Mutating a minibinder at the edge of a trimeric LpxA-like protein

The starting design is a 63-residue minibinder that lays its first strand alongside a strand of its target, a trimeric LpxA-like protein, and rests a helix on the neighbouring surface. All structures and binding outcomes here are predictions, with no experimental measurements behind them.

Target sequence: MTCEEYLSNMKPGYIVDGGSEEHLVMHELSQRALKITMELNNKYHTKEEIIQLMSELTGQKIDESFGMFPPFYTDCGRNIHIGKNVFINAGCKFQDQGGIYIEDGVLIGHNAVLATINHMEDPEKRAGMIFQPIHIEKKCGLEQM

Starting binder sequence: GIKREYVIFNAELKGSTEYKARQIAIDVDDDGDATFYNADDEEIELSDASRENAKAIARQYLQ

Folding the sequences together gives this model.
């Protein structure tokens, strides 16, 4: 299974069983993300450099209006979708495998944790996962922290 | 002042069928027991499934 196949399969309520091919791809993506976020978080970066690193992390063109204060952490990176005029403050952690959609003009405060994976009800089978997206909108819904 | 860290995740309240993204504060004591609060700092009850998921999130991200 390729990373692109995996990403294309991510739909609301998608279930990944323990020991599946999806787990191998999830690990590969997490290691890729870790390499990028370690660079993002290890020294001062200009706005331009942050946008470049976040574009690499997400695999998408991040708008020039984007701002962030590192550190930033993610479990995947490839399923983060960022609109225009977004700001993400320091210490945020995105568990984005199920999809995180940050709409235009959203401001995210310090230390926000967004989690898109629900584990199966049986804790002894913790490898089983259910994916659900998170949408954050400026006008209503979830508030910034 | 008191600071409270919030997690955004998909959850059901106890007695509700509405499964949606919610901003929930999670407080885990030394014994691993979890208490949950809404954005107004009021204690809330999650469904059994959402409670277990909230505990997993707290172990990964809040300690």
């Amino acid at each position: 299974m390729t990373c692109e196949e995996y990403l294309s399969n991510m739909k609301p309520g998608y279930i990944v069983d323990g020991g599946s091919e999806e787990h191998l791809v999830m690990h590969e993506l997490s290691q890729r993300a870790l390499k990028i976020t370690m660079e993002l978080n290890n020294k001062y970066h200009t706005k331009e450099e942050i946008i470049q690193l976040m574009s690499e992390l997400t695999g998408q063109k991040i708008d020039e209006s984007f701002g962030m204060f590192p550190p930033f952490y993610t479990d995947c990176g490839r399923n983060i979708h960022i609109g225009k005029n977004v700001f993400i403050n320091a210490g945020c952690k995105f568990q984005d495998q199920g999809g995180i959609y940050i709409e235009d003009g959203v401001l995210i405060g310090h230390n926000a944790v967004l989690a898109t994976i629900n584990h199966m009800e049986d804790p002894e089978k913790r490898a089983g996962m259910i994916f659900q997206p998170i949408h954050i909108e400026k006008k209503c819904g979830l508030e910034q922290m | 002042g008191i600071k409270r860290e919030y997690v955004i995740f998909n959850a059901e309240l106890k007695g509700s069928t509405e499964y949606k993204a919610r901003q929930i504060a999670i407080d885990v004591d030394d014994d691993g027991d979890a208490t949950f609060y809404n954005a107004d700092d009021e204690e809330i009850e999650l469904s059994d499934a959402s409670r277990e998921n909230a505990k997993a999130i707290a172990r990964q991200y809040l300690q």

On the binder's strand, Ile8 forms backbone hydrogen bonds with target Val113 and Ala115, and its side chain lies against target Leu114, Ile134, Leu142 and Met145. Binder Val7 and Phe9 touch target Val113 and Ala115 respectively. On the binder's helix, Asn53 meets target Asn118 and His119, Ile57 covers target Ala115, and Tyr61 reaches target Asp75, Lys93, Gln95 and Val113. This design is the first template, meaning the best design so far, from which each mutant is made and against which it is judged.

The predicted effect of I8V+N10H+Y19S on binding is positive. Val8 keeps the strand pairing and most of the packing, giving up target Met145. His10, like the asparagine before it, touches target Gln132 and bonds to the backbone of Pro133, and its own backbone now bonds to target Asn118. That residue loses its bonds to binder Asn53 and to the loop tyrosine, whose replacement, Ser19, makes no lasting contact. Binder Tyr6 gains a backbone bond with target Val113. The strand may be better seated, although no single mutation can take the credit. This mutant becomes the template.

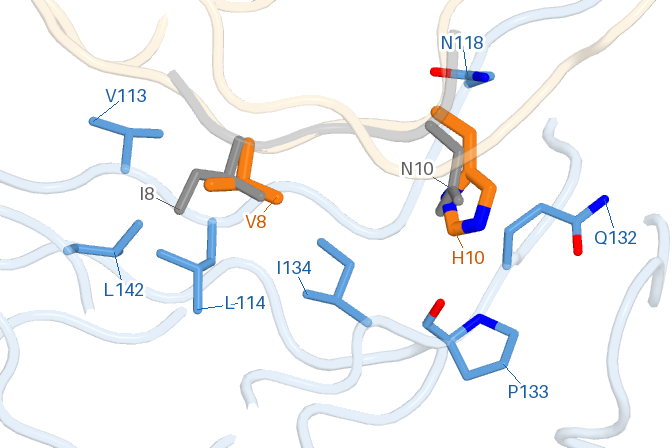
I8V and N10H near target Val113, Leu114, Asn118, Gln132 and Pro133, with old side chains gray, new ones orange and target residues blue. In every panel, a dashed line is a polar contact in that particular model; the description keeps to bonds found in a majority of the models.

With Y6Q+I57F+Q60R on the binder, predicted affinity increases relative to the template. On the helix, Gln60 only grazes target Asp75, whereas Arg60 forms a salt bridge with it, and Phe57 puts an aromatic ring where isoleucine covered target Ala115. These changes plausibly outweigh the losses: position 6 gives up its backbone bond to target Val113 and its contact with Met145, and binder Tyr61 no longer bonds to target Asp75. All three mutations are carried forward.

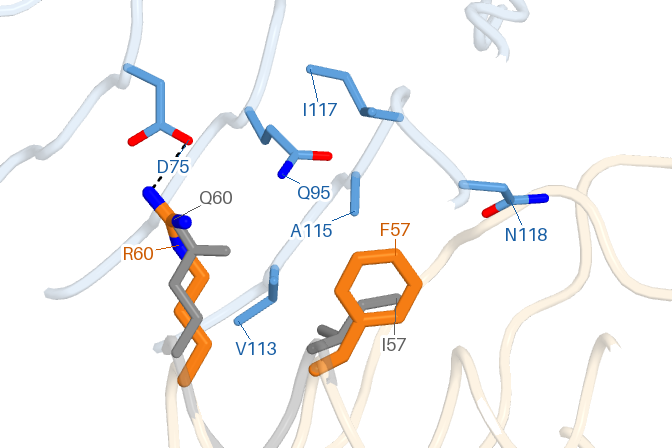
I57F and Q60R beside target Asp75, Gln95 and Ala115.

When H10L+E52K+N53S is tried, modelled binding drops sharply. The mutant cannot be placed reliably on the target, so only the old contacts offer clues. Leucine cannot make the side-chain hydrogen bonds of His10 to target Gln132 and Pro133. On the helix, lysine reverses the charge beside target Glu121, and serine shortens the side chain lying against target Asn118. Any of these could contribute, and the template is kept.

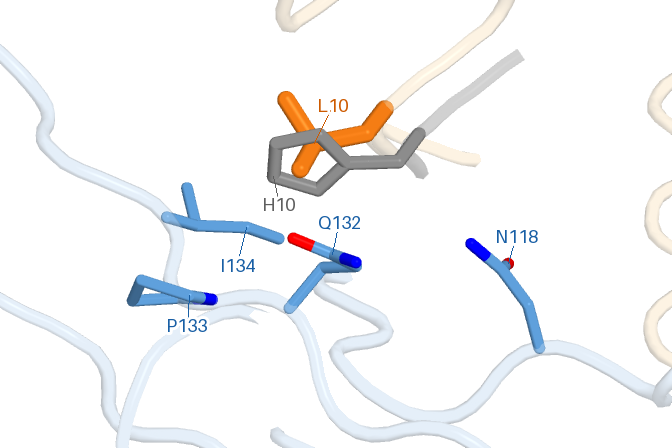
H10L with target Asn118, Gln132, Pro133 and Ile134.

Of the template and the F9W+R60K+Y61F mutant, the template is by far the better predicted binder. The contacts do not explain the gap. Trp9 rests against target Ala115, which Phe9 only brushes, Lys60 retains the salt bridge to target Asp75, and Phe61 lies on target Lys93 and Val113 as tyrosine does. Keeping the same partners evidently does not guarantee the same outcome.

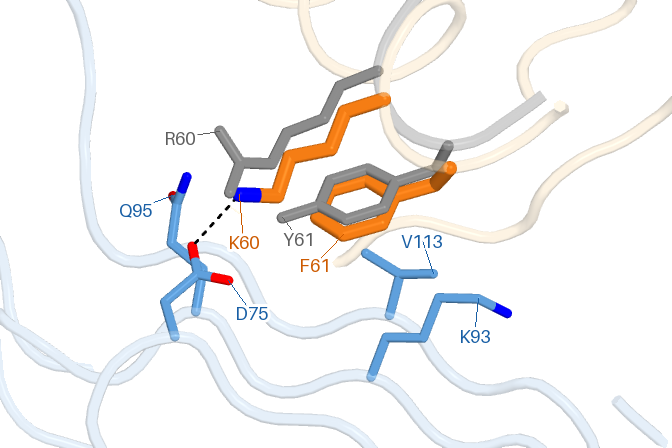
Y61F and R60K among target Asp75, Lys93, Gln95 and Val113.

The computed effect of E5D+Q6R+R60Y on binding is strongly negative, and no dependable bound structure emerges. In the template, strand residues Glu5 and Gln6 hardly reach the target, while Arg60 pairs with target Asp75. Neutral tyrosine cannot form that salt bridge, which makes R60Y a reasonable suspect, though the two strand mutations may share the blame.

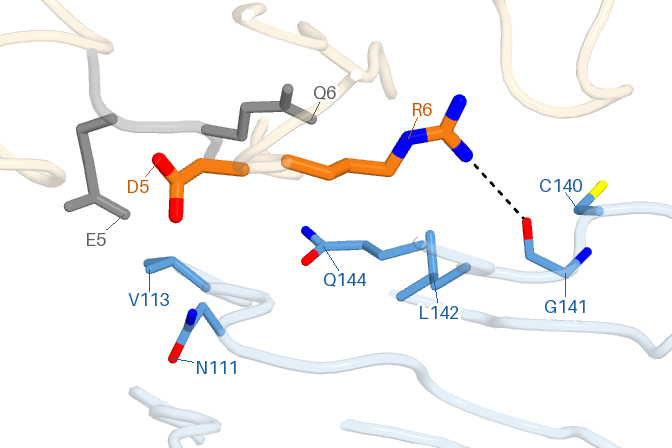
Q6R and E5D near target Asn111, Val113 and Leu142.

With F57M alone, predicted affinity falls far below that of the template. Methionine still touches target Ala115 from the helix, and the binder's strand even gains contacts with target Val113 and Ala115, so no missing partner accounts for the fall. One inference is that the flat, rigid phenyl ring fits over the small alanine better than a flexible chain does.

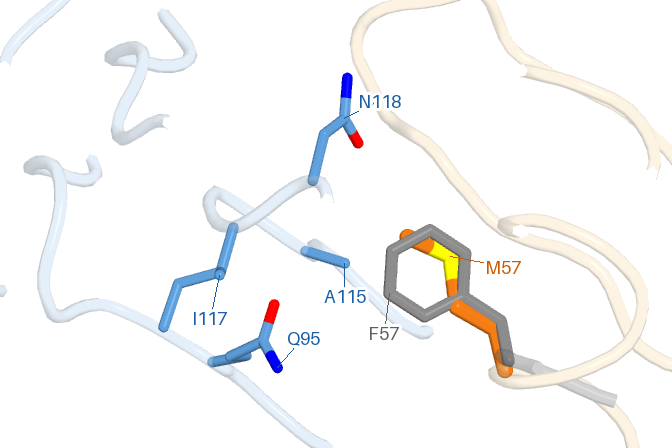
F57M with target Gln95, Ala115, Ile117 and Asn118.

When V8I+N53R+Y61F is tried, binding drops steeply in the model. Ile8 keeps the strand pairing and adds contact with target Leu142, and Phe61 preserves the packing of tyrosine on target Lys93 and Val113. The visible loss is on the helix, where Arg53 still touches target Asn118 but lacks the hydrogen bond that asparagine makes to the backbone of target His119. That may matter, although this mutant does not isolate it.

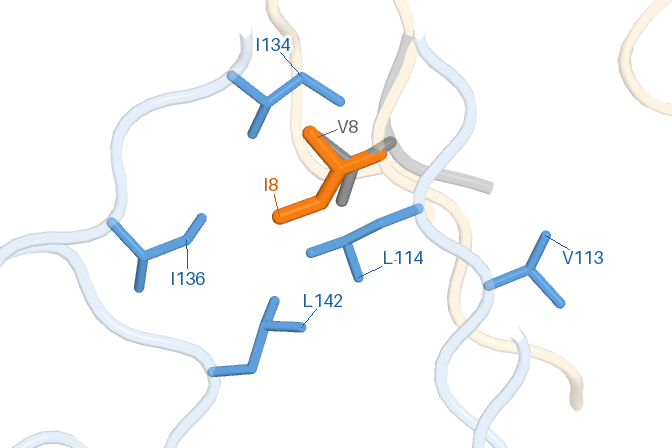
V8I against target Val113, Leu114, Ile134 and Leu142.

Between the template and the N53K mutant, the prediction strongly favors the template. Like arginine, Lys53 stays against target Asn118 and loses the bond to the His119 backbone. The disturbance also spreads, with binder His10 losing its backbone bond to target Asn118 and binder Arg60 its salt bridge to target Asp75. The short amide of Asn53 seems to help position the binder in a way that a long, charged side chain does not.

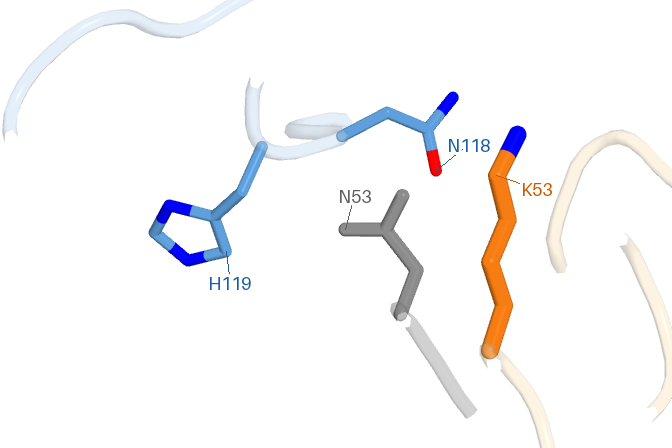
N53K beside target Asn118 and His119.

The effect of V8L+H10Y+F57E on predicted binding is strongly negative. No trustworthy complex is obtained, so the new contacts are unknown. Leucine changes the shape presented to target Leu114 and Ile134, tyrosine brings a larger ring to the histidine's site at target Gln132 and Pro133, and glutamate replaces the ring over target Ala115 with a charge. Burying a charge against a nonpolar surface is generally costly, but all three mutations may contribute.

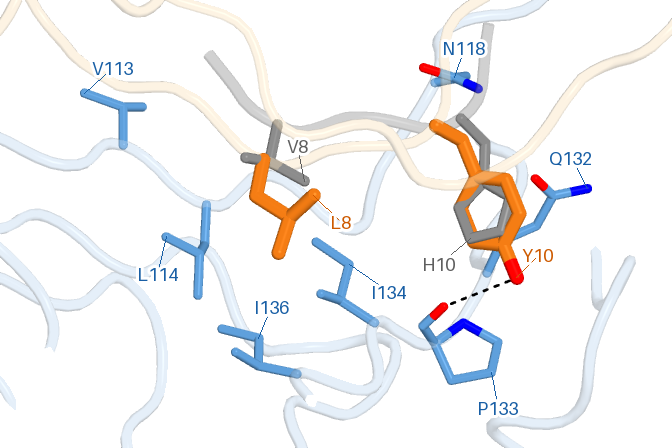
V8L and H10Y with target Leu114, Asn118, Gln132, Pro133 and Ile134.

With E5L on the binder, computed affinity increases relative to the template. Glu5, early in the first strand, only skims target Asn111 and Val113, whereas Leu5 settles against Val113. Matching a hydrophobic side chain to that valine is the likely benefit. Binder Gln6 also gains a backbone bond with target Val113, but this bond appears in several much weaker mutants and cannot be sufficient alone. E5L joins the template.

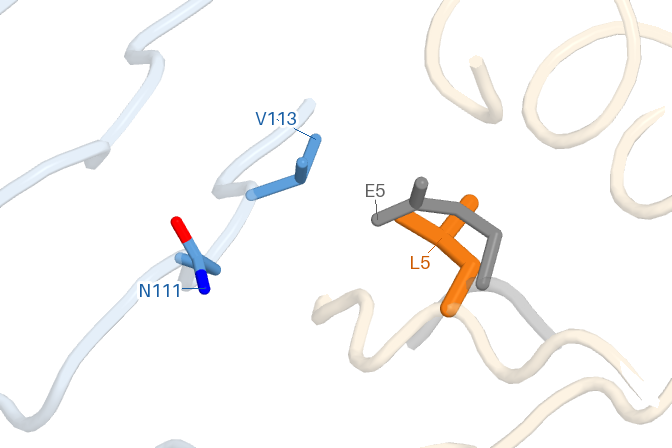
E5L next to target Asn111 and Val113.

On trying L5P+F57Y+Y61F, the model shows a large drop in binding. Pro5 loses the leucine's hold on target Val113, and the neighbouring backbone bond from binder Gln6 disappears, consistent with the poor fit of proline in a strand. Tyr57 stays on target Ala115 and adds hydrogen bonds to Ile117 and Asn118, while Phe61 keeps its packing and also touches target Gln95. New hydrogen bonds need not bring a net gain, since polar groups must give up water to form them.

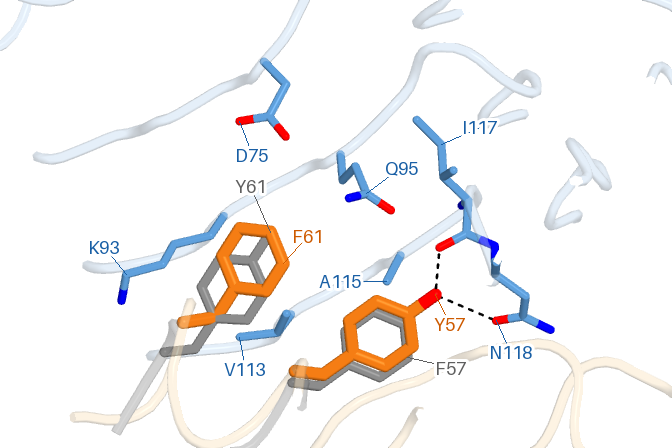
Y61F and F57Y among target Lys93, Gln95, Val113, Ala115, Ile117 and Asn118.

Of the template and the F9N mutant, the template is expected to bind better. Phe9, on the strand, lightly brushes target Ala115, Asn118 and Ile134, whereas Asn9 forms hydrogen bonds to the Ala115 backbone and to Asn118. The contacts alone would suggest an improvement. Possibly the new bonds fail to repay the loss of water, or asparagine supports the strand less well than phenylalanine.

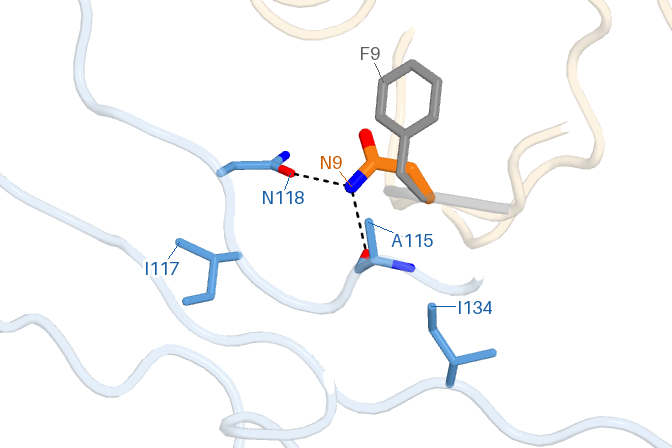
F9N with target Ala115, Ile117, Asn118 and Ile134.

The modelled effect of F57G on binding is strongly negative. Without a side chain, position 57 leaves target Ala115 and only grazes Val113, and extra packing by binder Val8 and Phe9 does not compensate. Glycine also tends to destabilize helices. Together with F57M, this result suggests that the phenyl ring itself is valuable here.

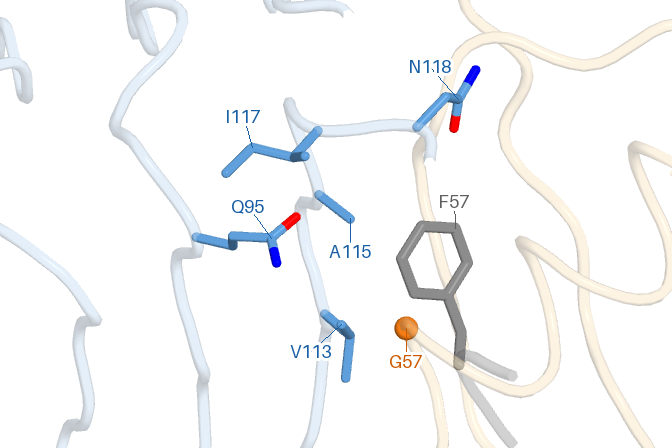
F57G near target Val113, Ala115 and Ile117.

With L5T+F9L+S19A, predicted affinity decreases greatly relative to the template. Thr5 fails to keep the contact of leucine with target Val113, Leu9 remains marginal at target Ala115, and Ala19 loses the loop's faint touch on target Gln132. The binder also loses the Gln6 backbone bond and the Arg60 salt bridge, despite some gains elsewhere. The result agrees with a useful role for Leu5 without singling it out.

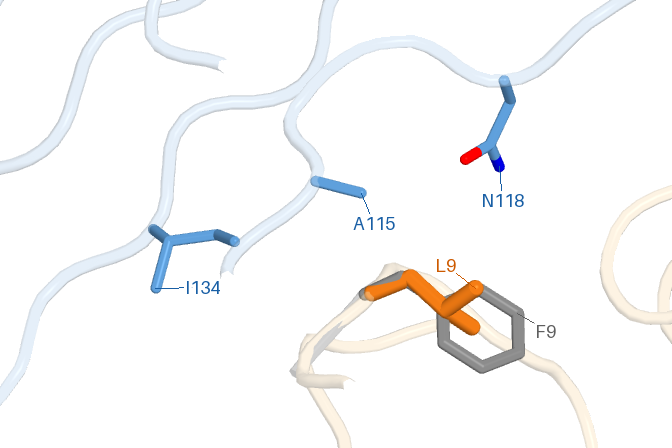
F9L beside target Ala115, Asn118 and Ile134.

When V8S+N53L+F57W is tried, computed binding falls a long way. Ser8 retains the backbone bonds to target Val113 and Ala115 but loses the packing of valine on Leu114 and Ile134, showing that this strand position has two separable jobs. Leu53 touches target Asn118 and His119 but cannot supply the hydrogen bond of asparagine. Trp57 extends from target Ala115 to Ile117, and any benefit or harm from it is hidden by the other changes.

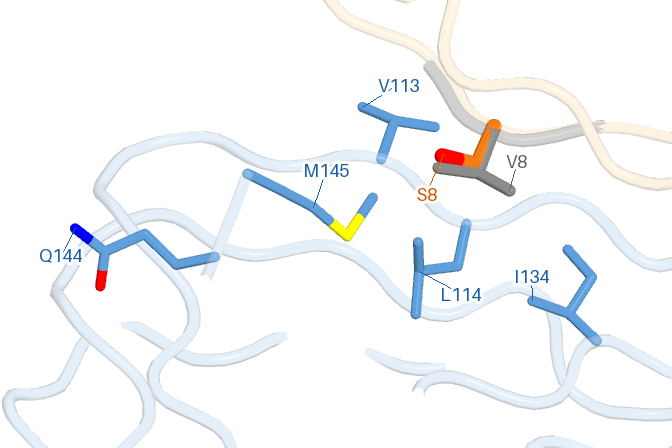
V8S with target Val113, Leu114 and Ile134.

Between the template and the N53S mutant, the better predicted binder is the template. Ser53 preserves the hydrogen bond to the backbone of target His119 but no longer lies against Asn118. Lysine does the reverse and suffers a larger penalty. Asparagine therefore appears to suit this site because it provides both the bond and the packing.

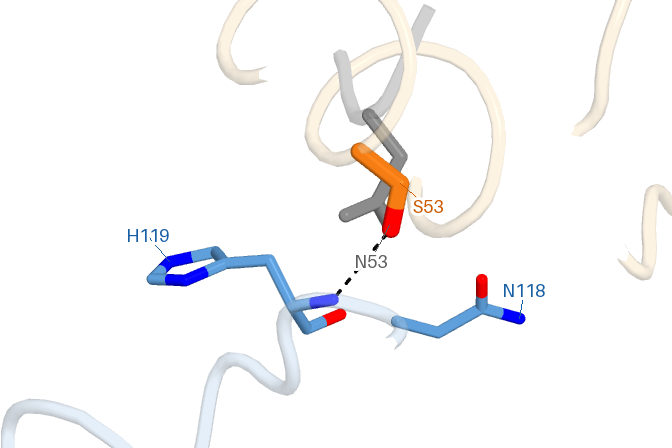
N53S next to target Asn118 and His119.

The predicted effect of Q6A+V7L+N53L on binding is strongly negative. On the strand, Ala6 keeps the backbone bond to target Val113, and Leu7 touches that residue as valine does. Leu53 remains against target Asn118 but loses the bond to the His119 backbone. This is the likeliest cause in light of N53K, although a cost from the strand mutations cannot be excluded.

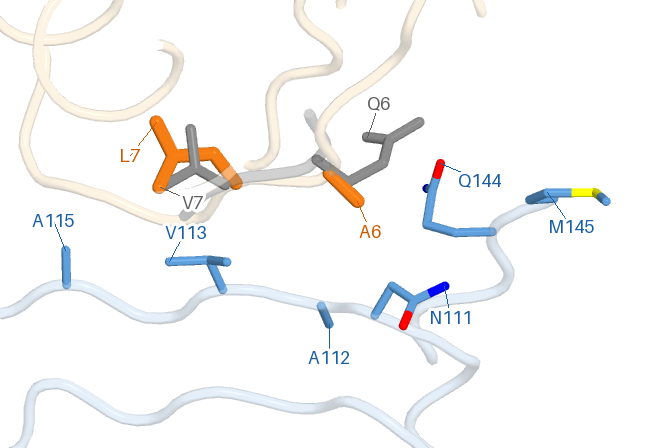
Q6A and V7L near target Asn111, Ala112, Val113 and Ala115.

The best design overall is the template produced by E5L, which carries E5L+Y6Q+I8V+N10H+Y19S+I57F+Q60R. It is predicted to bind far better than the starting design, and its interface is modelled with confidence.

Final binder sequence: GIKRLQVVFHAELKGSTESKARQIAIDVDDDGDATFYNADDEEIELSDASRENAKAFARRYLQ

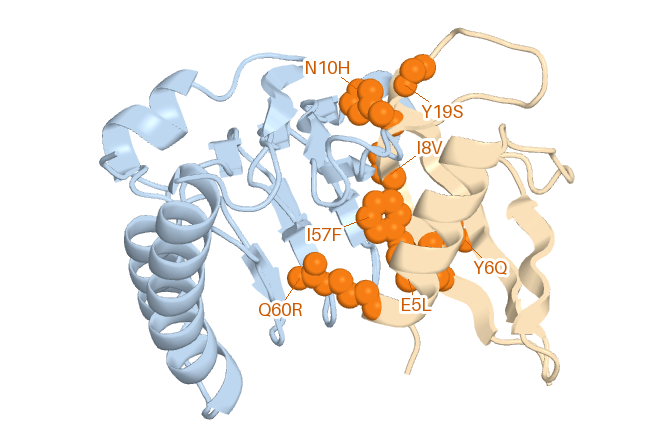
The whole final complex, with the target pale blue, the binder pale orange and side chains that differ from the start shown as orange spheres.

Against this target, the predictions favor a binder strand whose backbone pairs with target Val113 and Ala115 through positions 6 and 8, supported by hydrophobic side chains. Leu5 and Val7 cover target Val113, and Val8 meets target Leu114 and Ile134. Phenylalanine is preferred to asparagine at binder position 9, and His10 supplies hydrogen bonds to target Asn118 and Pro133. On the helix, they favor the compact amide of Asn53 at target Asn118 and His119, the phenyl ring of Phe57 over target Ala115, the positive charge of Arg60 opposite target Asp75, and Tyr61 against target Lys93 and Val113.

The clearest things to avoid, each shown by a single mutation in the binder, are lysine or serine at 53, methionine or glycine at 57, asparagine at 9 and glutamate at 5. Proline or threonine at 5, serine at 8 and replacements of His10, Arg60 or Tyr61 are also suspect, although their predicted losses come only in combination with other mutations.